Redesigning a minibinder for a BolA family protein

Target, a BolA family transcriptional regulator from Pseudomonadota: METSETSETSMVTPEDIKSWITEKLPCDYIELDGDGQHFQAVIVSPAFAGKNTIQQHRLVYDALGTRMHAQIHALSMKTYTPEDWAAR

Starting binder, 91 residues long: QSEEEELDEFDFFIYNRGNYIEEYLLKNEDKIEDEELKRLMREFVRLNNRFKRLLEAAEEGGASEEERRELRRLYRRLRRLYREIMRRLRQ

In silico complex, binder last:
Amino acid sequence: METSETSETSMVTPEDIKSWITEKLPCDYIELDGDGQHFQAVIVSPAFAGKNTIQQHRLVYDALGTRMHAQIHALSMKTYTPEDWAAR
Amino acid sequence: QSEEEELDEFDFFIYNRGNYIEEYLLKNEDKIEDEELKRLMREFVRLNNRFKRLLEAAEEGGASEEERRELRRLYRRLRRLYREIMRRLRQ
């Protein structure tokens, strides 16, 4: 009974997205907010070092994987290295 | 300013919609009875592959003005194809 992708049509929560990202991406800090349709993230990760904004966002998309296909309607992100975050 | 945002929007489309259609066709092509839908998906995949290659080049070394125009044309066409594909899948 519980083996299916739940029969519920429950909305994706910011906590779901946060969990999915941190499962694969090391994060010094991560903040997720959203209303089930549009989500906003601030993500601080040492993995972003040496990468431009587009490359940093791709790391997040890769971490989300197939969850990007069906479960996340819209996601805006601000990504930082720990160094850039501290210098804010 | 808007250039970086535009390239990110293209990446999001690939991850959100482009890869979905590719995986769908790969897994289900033999089961699709609607020949027009199958043709649309094949066209989508072909254009999406060109879109990915051009986008990668733009992100790595910058794109010429002509390449940026081609990216925008591909994106518009891919969005139109996506809408029609999804309309048929929902039937």

The site is largely helical. The binder's first helix lies across target residues including Ile54, His57, Arg58, Tyr61, Met68 and His69, while its second helix reaches target Ile54 and Arg58. All structures here, and every gain, loss or lack of effect, are computed rather than measured. Each candidate makes substitutions in the baseline, the best binder so far, and is compared with it.

Q: Binder Glu56, on the second helix, forms a salt bridge with target Arg58. What does E56M do?

A: It is disfavored by the calculation. Methionine finds no lasting contact here, so a charge pair is apparently lost with nothing in return.

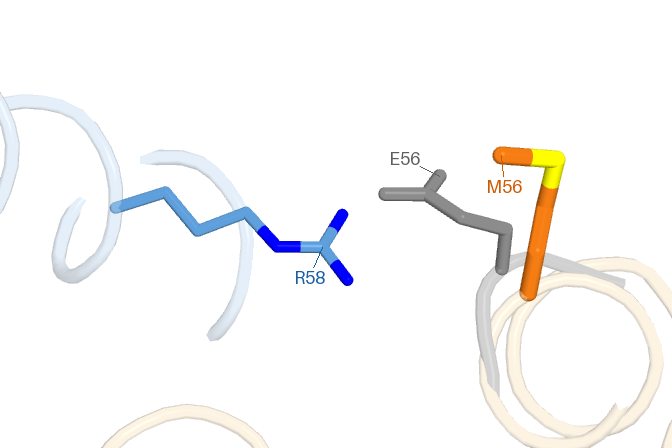
E56M beside target Arg58, with the old side chain gray, the new one orange and the target blue. Throughout, dashed lines are the polar contacts of just the one model drawn; the text goes by what most predictions agree on, which may be fewer bonds.

Q: Binder Glu4 hydrogen-bonds to target Thr53, Phe12 nestles against target Tyr61, Met68 and Ala74, and Glu59 meets target Ile54 and Arg58. How does E4S+F12M+E59K fare?

A: It is predicted to be severely damaging, and no reliable binding arrangement emerges. Losing the aromatic ring or placing lysine near target Arg58 could each contribute.

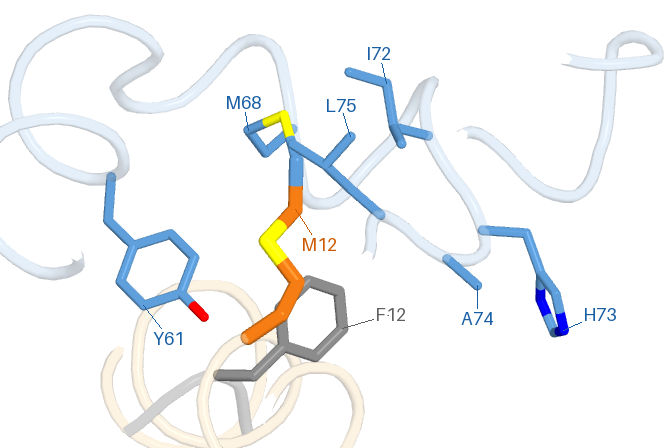
F12M among target Tyr61, Met68, Ala74 and Leu75.

Q: What about F12W alone, enlarging the first-helix ring that touches target Tyr61, Met68 and Ala74?

A: The calculation strongly disfavors it. The binder's placement becomes uncertain, perhaps because tryptophan is too bulky for this hydrophobic patch.

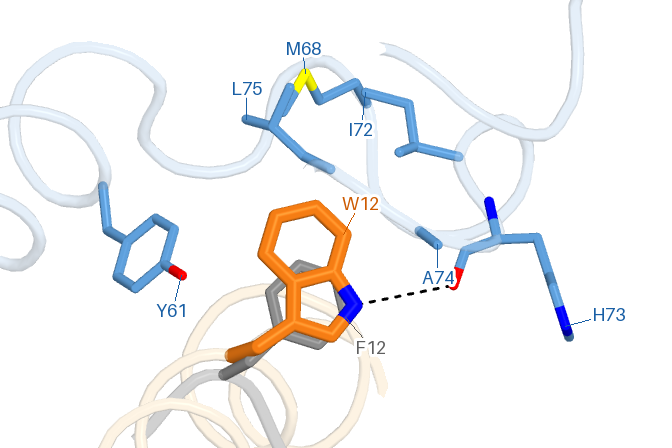
F12W among target Tyr61, Met68, Ala74 and Leu75.

Q: One turn along, binder Tyr15 rests on target Tyr61 and hydrogen-bonds to target Asp62. What follows from Y15M?

A: Binding is predicted to diminish sharply. There is no dependable geometry to inspect, but this baseline may rely on the tyrosine's ring or hydroxyl.

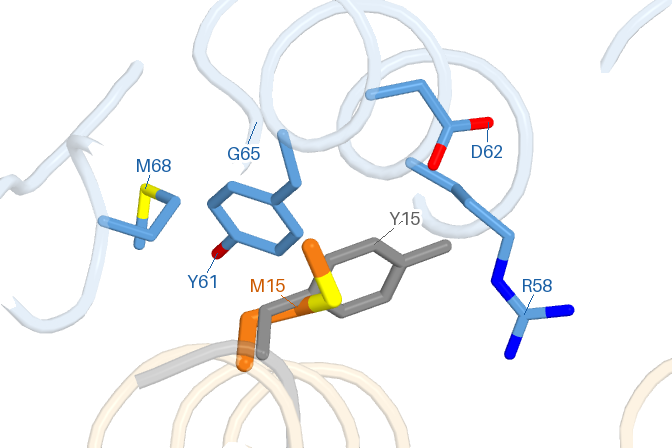
Y15M near target Arg58, Tyr61, Asp62 and Met68.

Q: Binder Leu55, on the second helix, has no consistent contact with the target. Does L55Y matter?

A: It is predicted to destabilize the complex greatly, leaving the binding mode unresolved. The contacts do not explain why.

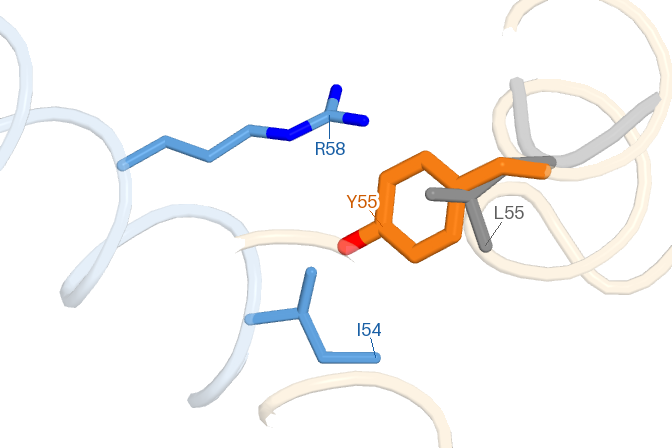
L55Y, overlaid on the earlier design's pose, near target Ile54 and Arg58.

Q: Y15I puts a branched aliphatic group where binder Tyr15 meets target Tyr61 and Asp62. What is the effect?

A: This candidate is heavily disfavored by the calculation and cannot be placed with confidence. Isoleucine may lack the reach to cover target Tyr61.

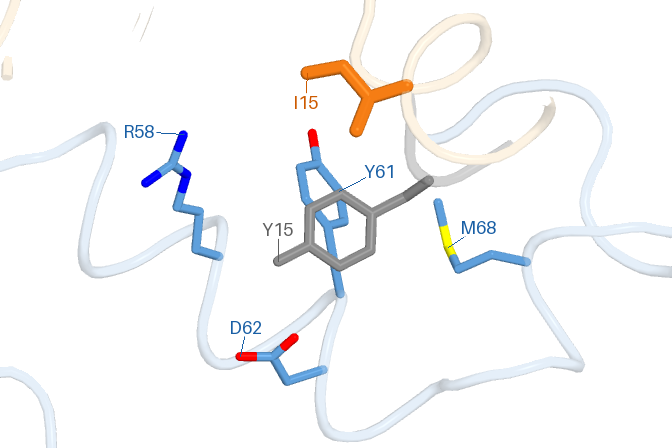
Y15I, overlaid on the earlier design's pose, near target Arg58, Tyr61, Asp62 and Met68.

Q: Binder Asp8, on the first helix, lies against target His57 and hydrogen-bonds to both it and target Tyr61. What does D8V do?

A: It is predicted to boost binding greatly, and it enters the baseline. Valine gives up both hydrogen bonds but stays against target His57. A plausible reason is that those bonds repay too little of the cost of stripping water from a carboxylate, a cost valine avoids.

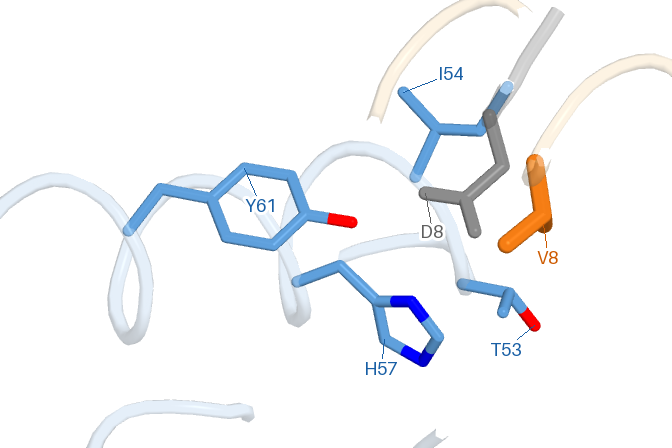
D8V beside target Thr53, Ile54, His57 and Tyr61.

Q: In the new baseline, binder Leu7 only grazes target Ile54. How does L7F fare?

A: It is predicted to be very damaging. The larger side chain still only grazes Ile54. Binder Tyr15 and Asn16 gain contacts, but Phe12 loses target Ala74 and Leu75, and Asn16 loses its hydrogen bond to the target Met68 backbone, suggesting an unhelpful shift of the helix.

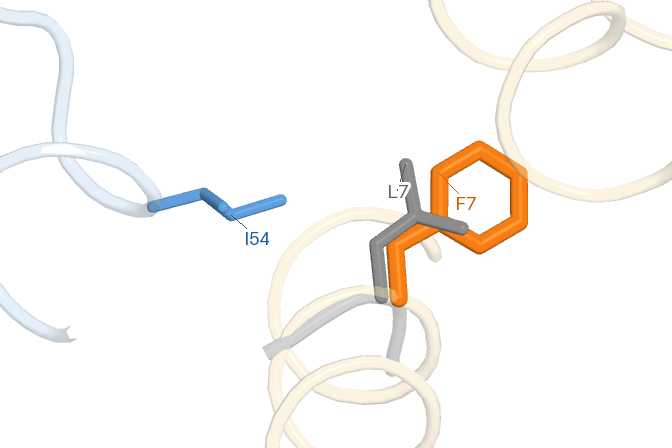
L7F beside target Ile54.

Q: Binder Tyr20, farther along the first helix, leans on target His69. What happens with Y20E?

A: The calculation disfavors it by a wide margin and yields no trustworthy arrangement. A carboxylate is probably a poor replacement for a broad ring against the histidine.

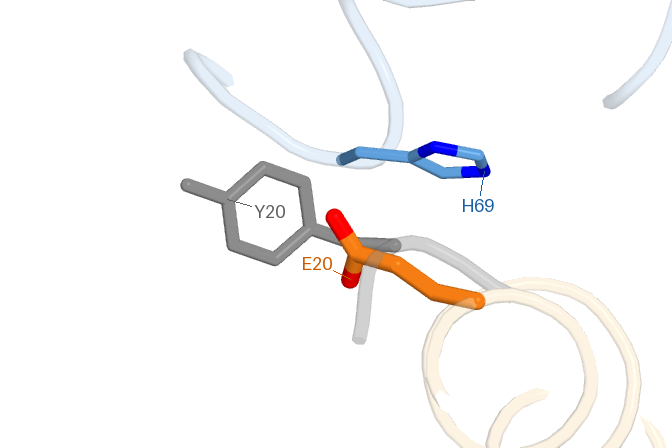
Y20E beside target His69.

Q: Binder Glu59 touches target Ile54 and forms a salt bridge with target Arg58. What does the charge reversal E59R bring?

A: It is predicted to diminish binding steeply. Arginine keeps the Ile54 contact but puts positive charge beside target Arg58. Repulsion is the likely cause, even though binder Glu56 picks up a salt bridge to that residue.

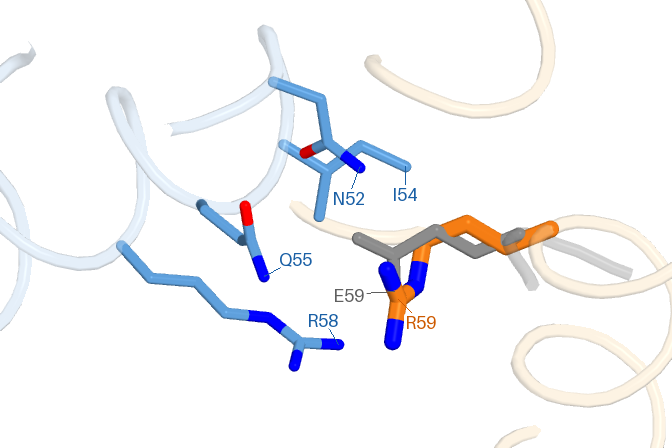
E59R near target Asn52, Ile54, Gln55 and Arg58.

Q: Binder Tyr15 now lies against target Arg58 and Tyr61. How does Y15Q compare?

A: It is predicted to destabilize the complex markedly. Glutamine retains only the Tyr61 contact, and its polar amide may offer too little hydrophobic surface.

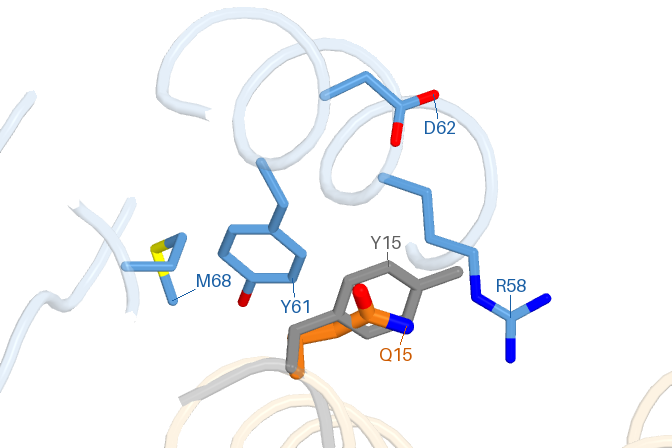
Y15Q near target Arg58, Tyr61, Asp62 and Met68.

Q: Binder Glu4 hydrogen-bonds to target Thr53, Leu7 brushes target Ile54, and Glu59 meets target Ile54 and Arg58. What comes of E4W+L7I+E59F?

A: The combination is disfavored by the calculation. All three new side chains gather on target Ile54, and binder Glu56 takes over the salt bridge to target Arg58. The added packing seemingly fails to repay the polar contacts lost at positions 4 and 59.

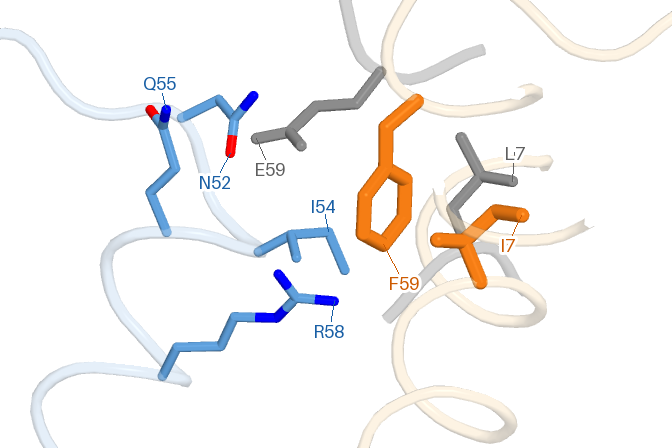
E59F and L7I near target Asn52, Ile54, Gln55 and Arg58.

Q: L7K introduces a charge where binder Leu7 skims target Ile54. What is the result?

A: It is predicted to be highly damaging. Lysine makes the same faint contact, so the contacts leave this loss unexplained.

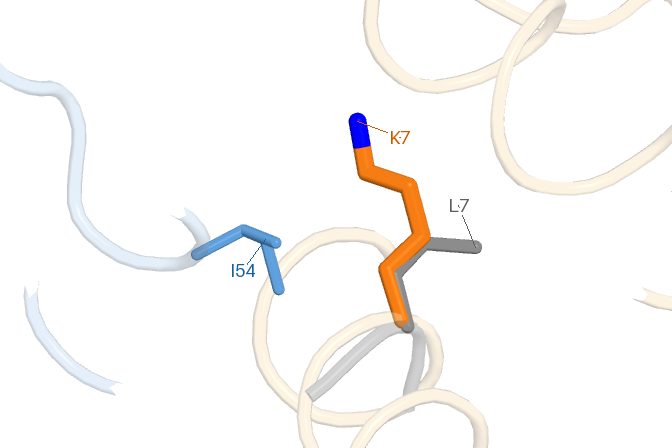
L7K beside target Ile54.

Q: Binder Leu7 brushes target Ile54, Phe12 sits among target Tyr61, Met68, Ala74 and Leu75, and Glu59 pairs with target Arg58. What about L7F+F12L+E59R?

A: The calculation strongly disfavors it and settles on no clear geometry. L7F and E59R each do badly alone, so the share due to F12L is unknown.

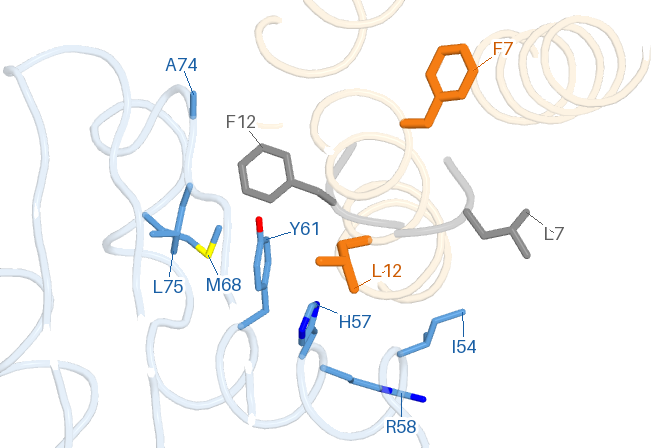
F12L and L7F near target Ile54, Tyr61, Met68, Ala74 and Leu75.

Q: F12H puts a polar ring where binder Phe12 contacts target Tyr61, Met68, Ala74 and Leu75. How does it fare?

A: Binding is predicted to diminish greatly. Histidine trades that packing for a hydrogen bond to the target Leu75 backbone. Binder Asn16 also switches there from the backbone of target Met68 and Ile72, and binder Glu23 replaces Tyr20 against target His69. The helix appears to shift without its hydrophobic anchor.

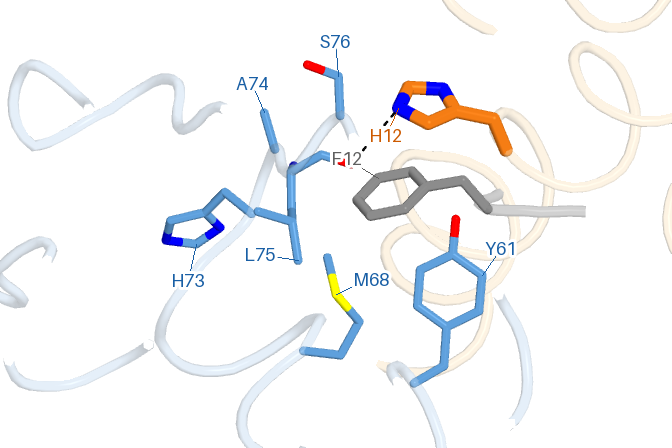
F12H among target Tyr61, Met68, Ala74 and Leu75.

Q: Binder Tyr15 rests on target Arg58 and Tyr61, while binder Lys52 and Glu56, on the second helix, have no persistent target contact in this baseline. What does Y15M+K52E+E56M do?

A: It is predicted to stabilize the complex, and all three substitutions join the baseline. Met15 keeps both contacts and adds target Met68, Glu52 replaces binder Glu59 in the salt bridge to target Arg58, and Met56 lightly touches target Ile54 and Arg58. Binder Arg17 gains a hydrogen bond to the target His73 backbone, and binder Asn19 and Glu23 reach target His69.

Y15M and E56M are each disfavored alone in the starting design, so context seems to matter. The new charge pair or the presence of Val8 may help accommodate the flexible methionines, but no candidate separates these effects.

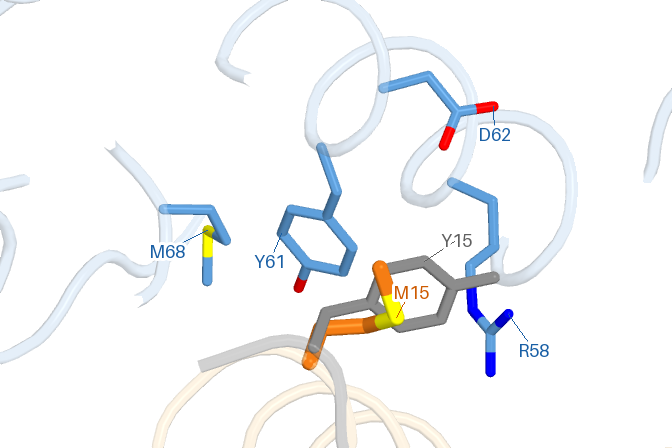
Y15M near target Arg58, Tyr61, Asp62 and Met68.

Q: Binder Gly61, on the second helix, makes no regular contact with the target. What does G61R change?

A: It is predicted to be tolerated, with essentially no change, and the baseline keeps glycine. Arginine finds no target partner either, which probably explains the result.

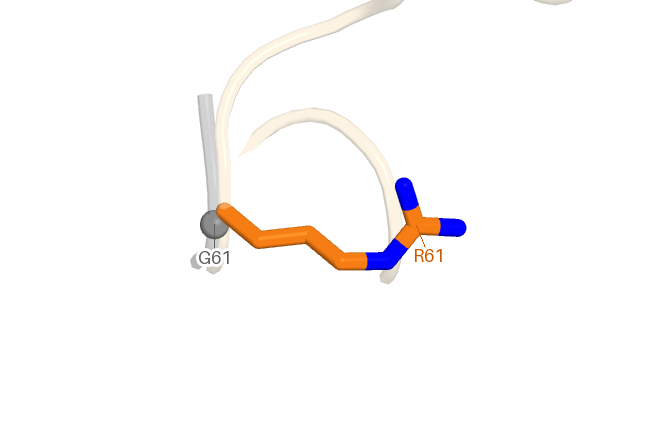
G61R, with no target residue close enough to be drawn.

The best design carries D8V+Y15M+K52E+E56M. The calculation strongly favors it over the start and models its interface with confidence.

Final binder: QSEEEELVEFDFFIMNRGNYIEEYLLKNEDKIEDEELKRLMREFVRLNNRFERLLMAAEEGGASEEERRELRRLYRRLRRLYREIMRRLRQ

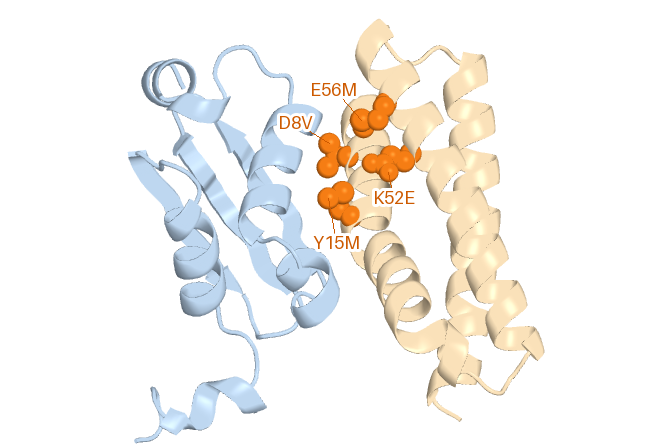
The final complex, with the target pale blue, the binder pale orange and the side chains that differ from the start as orange spheres.

For this target, the predictions favor a first helix with a well-fitted nonpolar face: valine at position 8 against target His57, phenylalanine at 12 among target Tyr61, Met68, Ala74 and Leu75, and tyrosine at 20 on target His69. Position 15 suits a long, largely hydrophobic side chain, either tyrosine or, alongside the other final substitutions, methionine. Polar contacts frame this face, with binder Glu4 bonding to target Thr53 and binder Asn16 and Arg17 to the target backbone. Acidic residues at binder positions 11 and 52 pair with target Arg58.

The predictions argue against aspartate at binder position 8, a larger or more polar ring at 12, isoleucine or glutamine at 15, glutamate at 20 and positive charge at 59. They also favor keeping binder Leu7 and Leu55, although these make little or no contact with the target.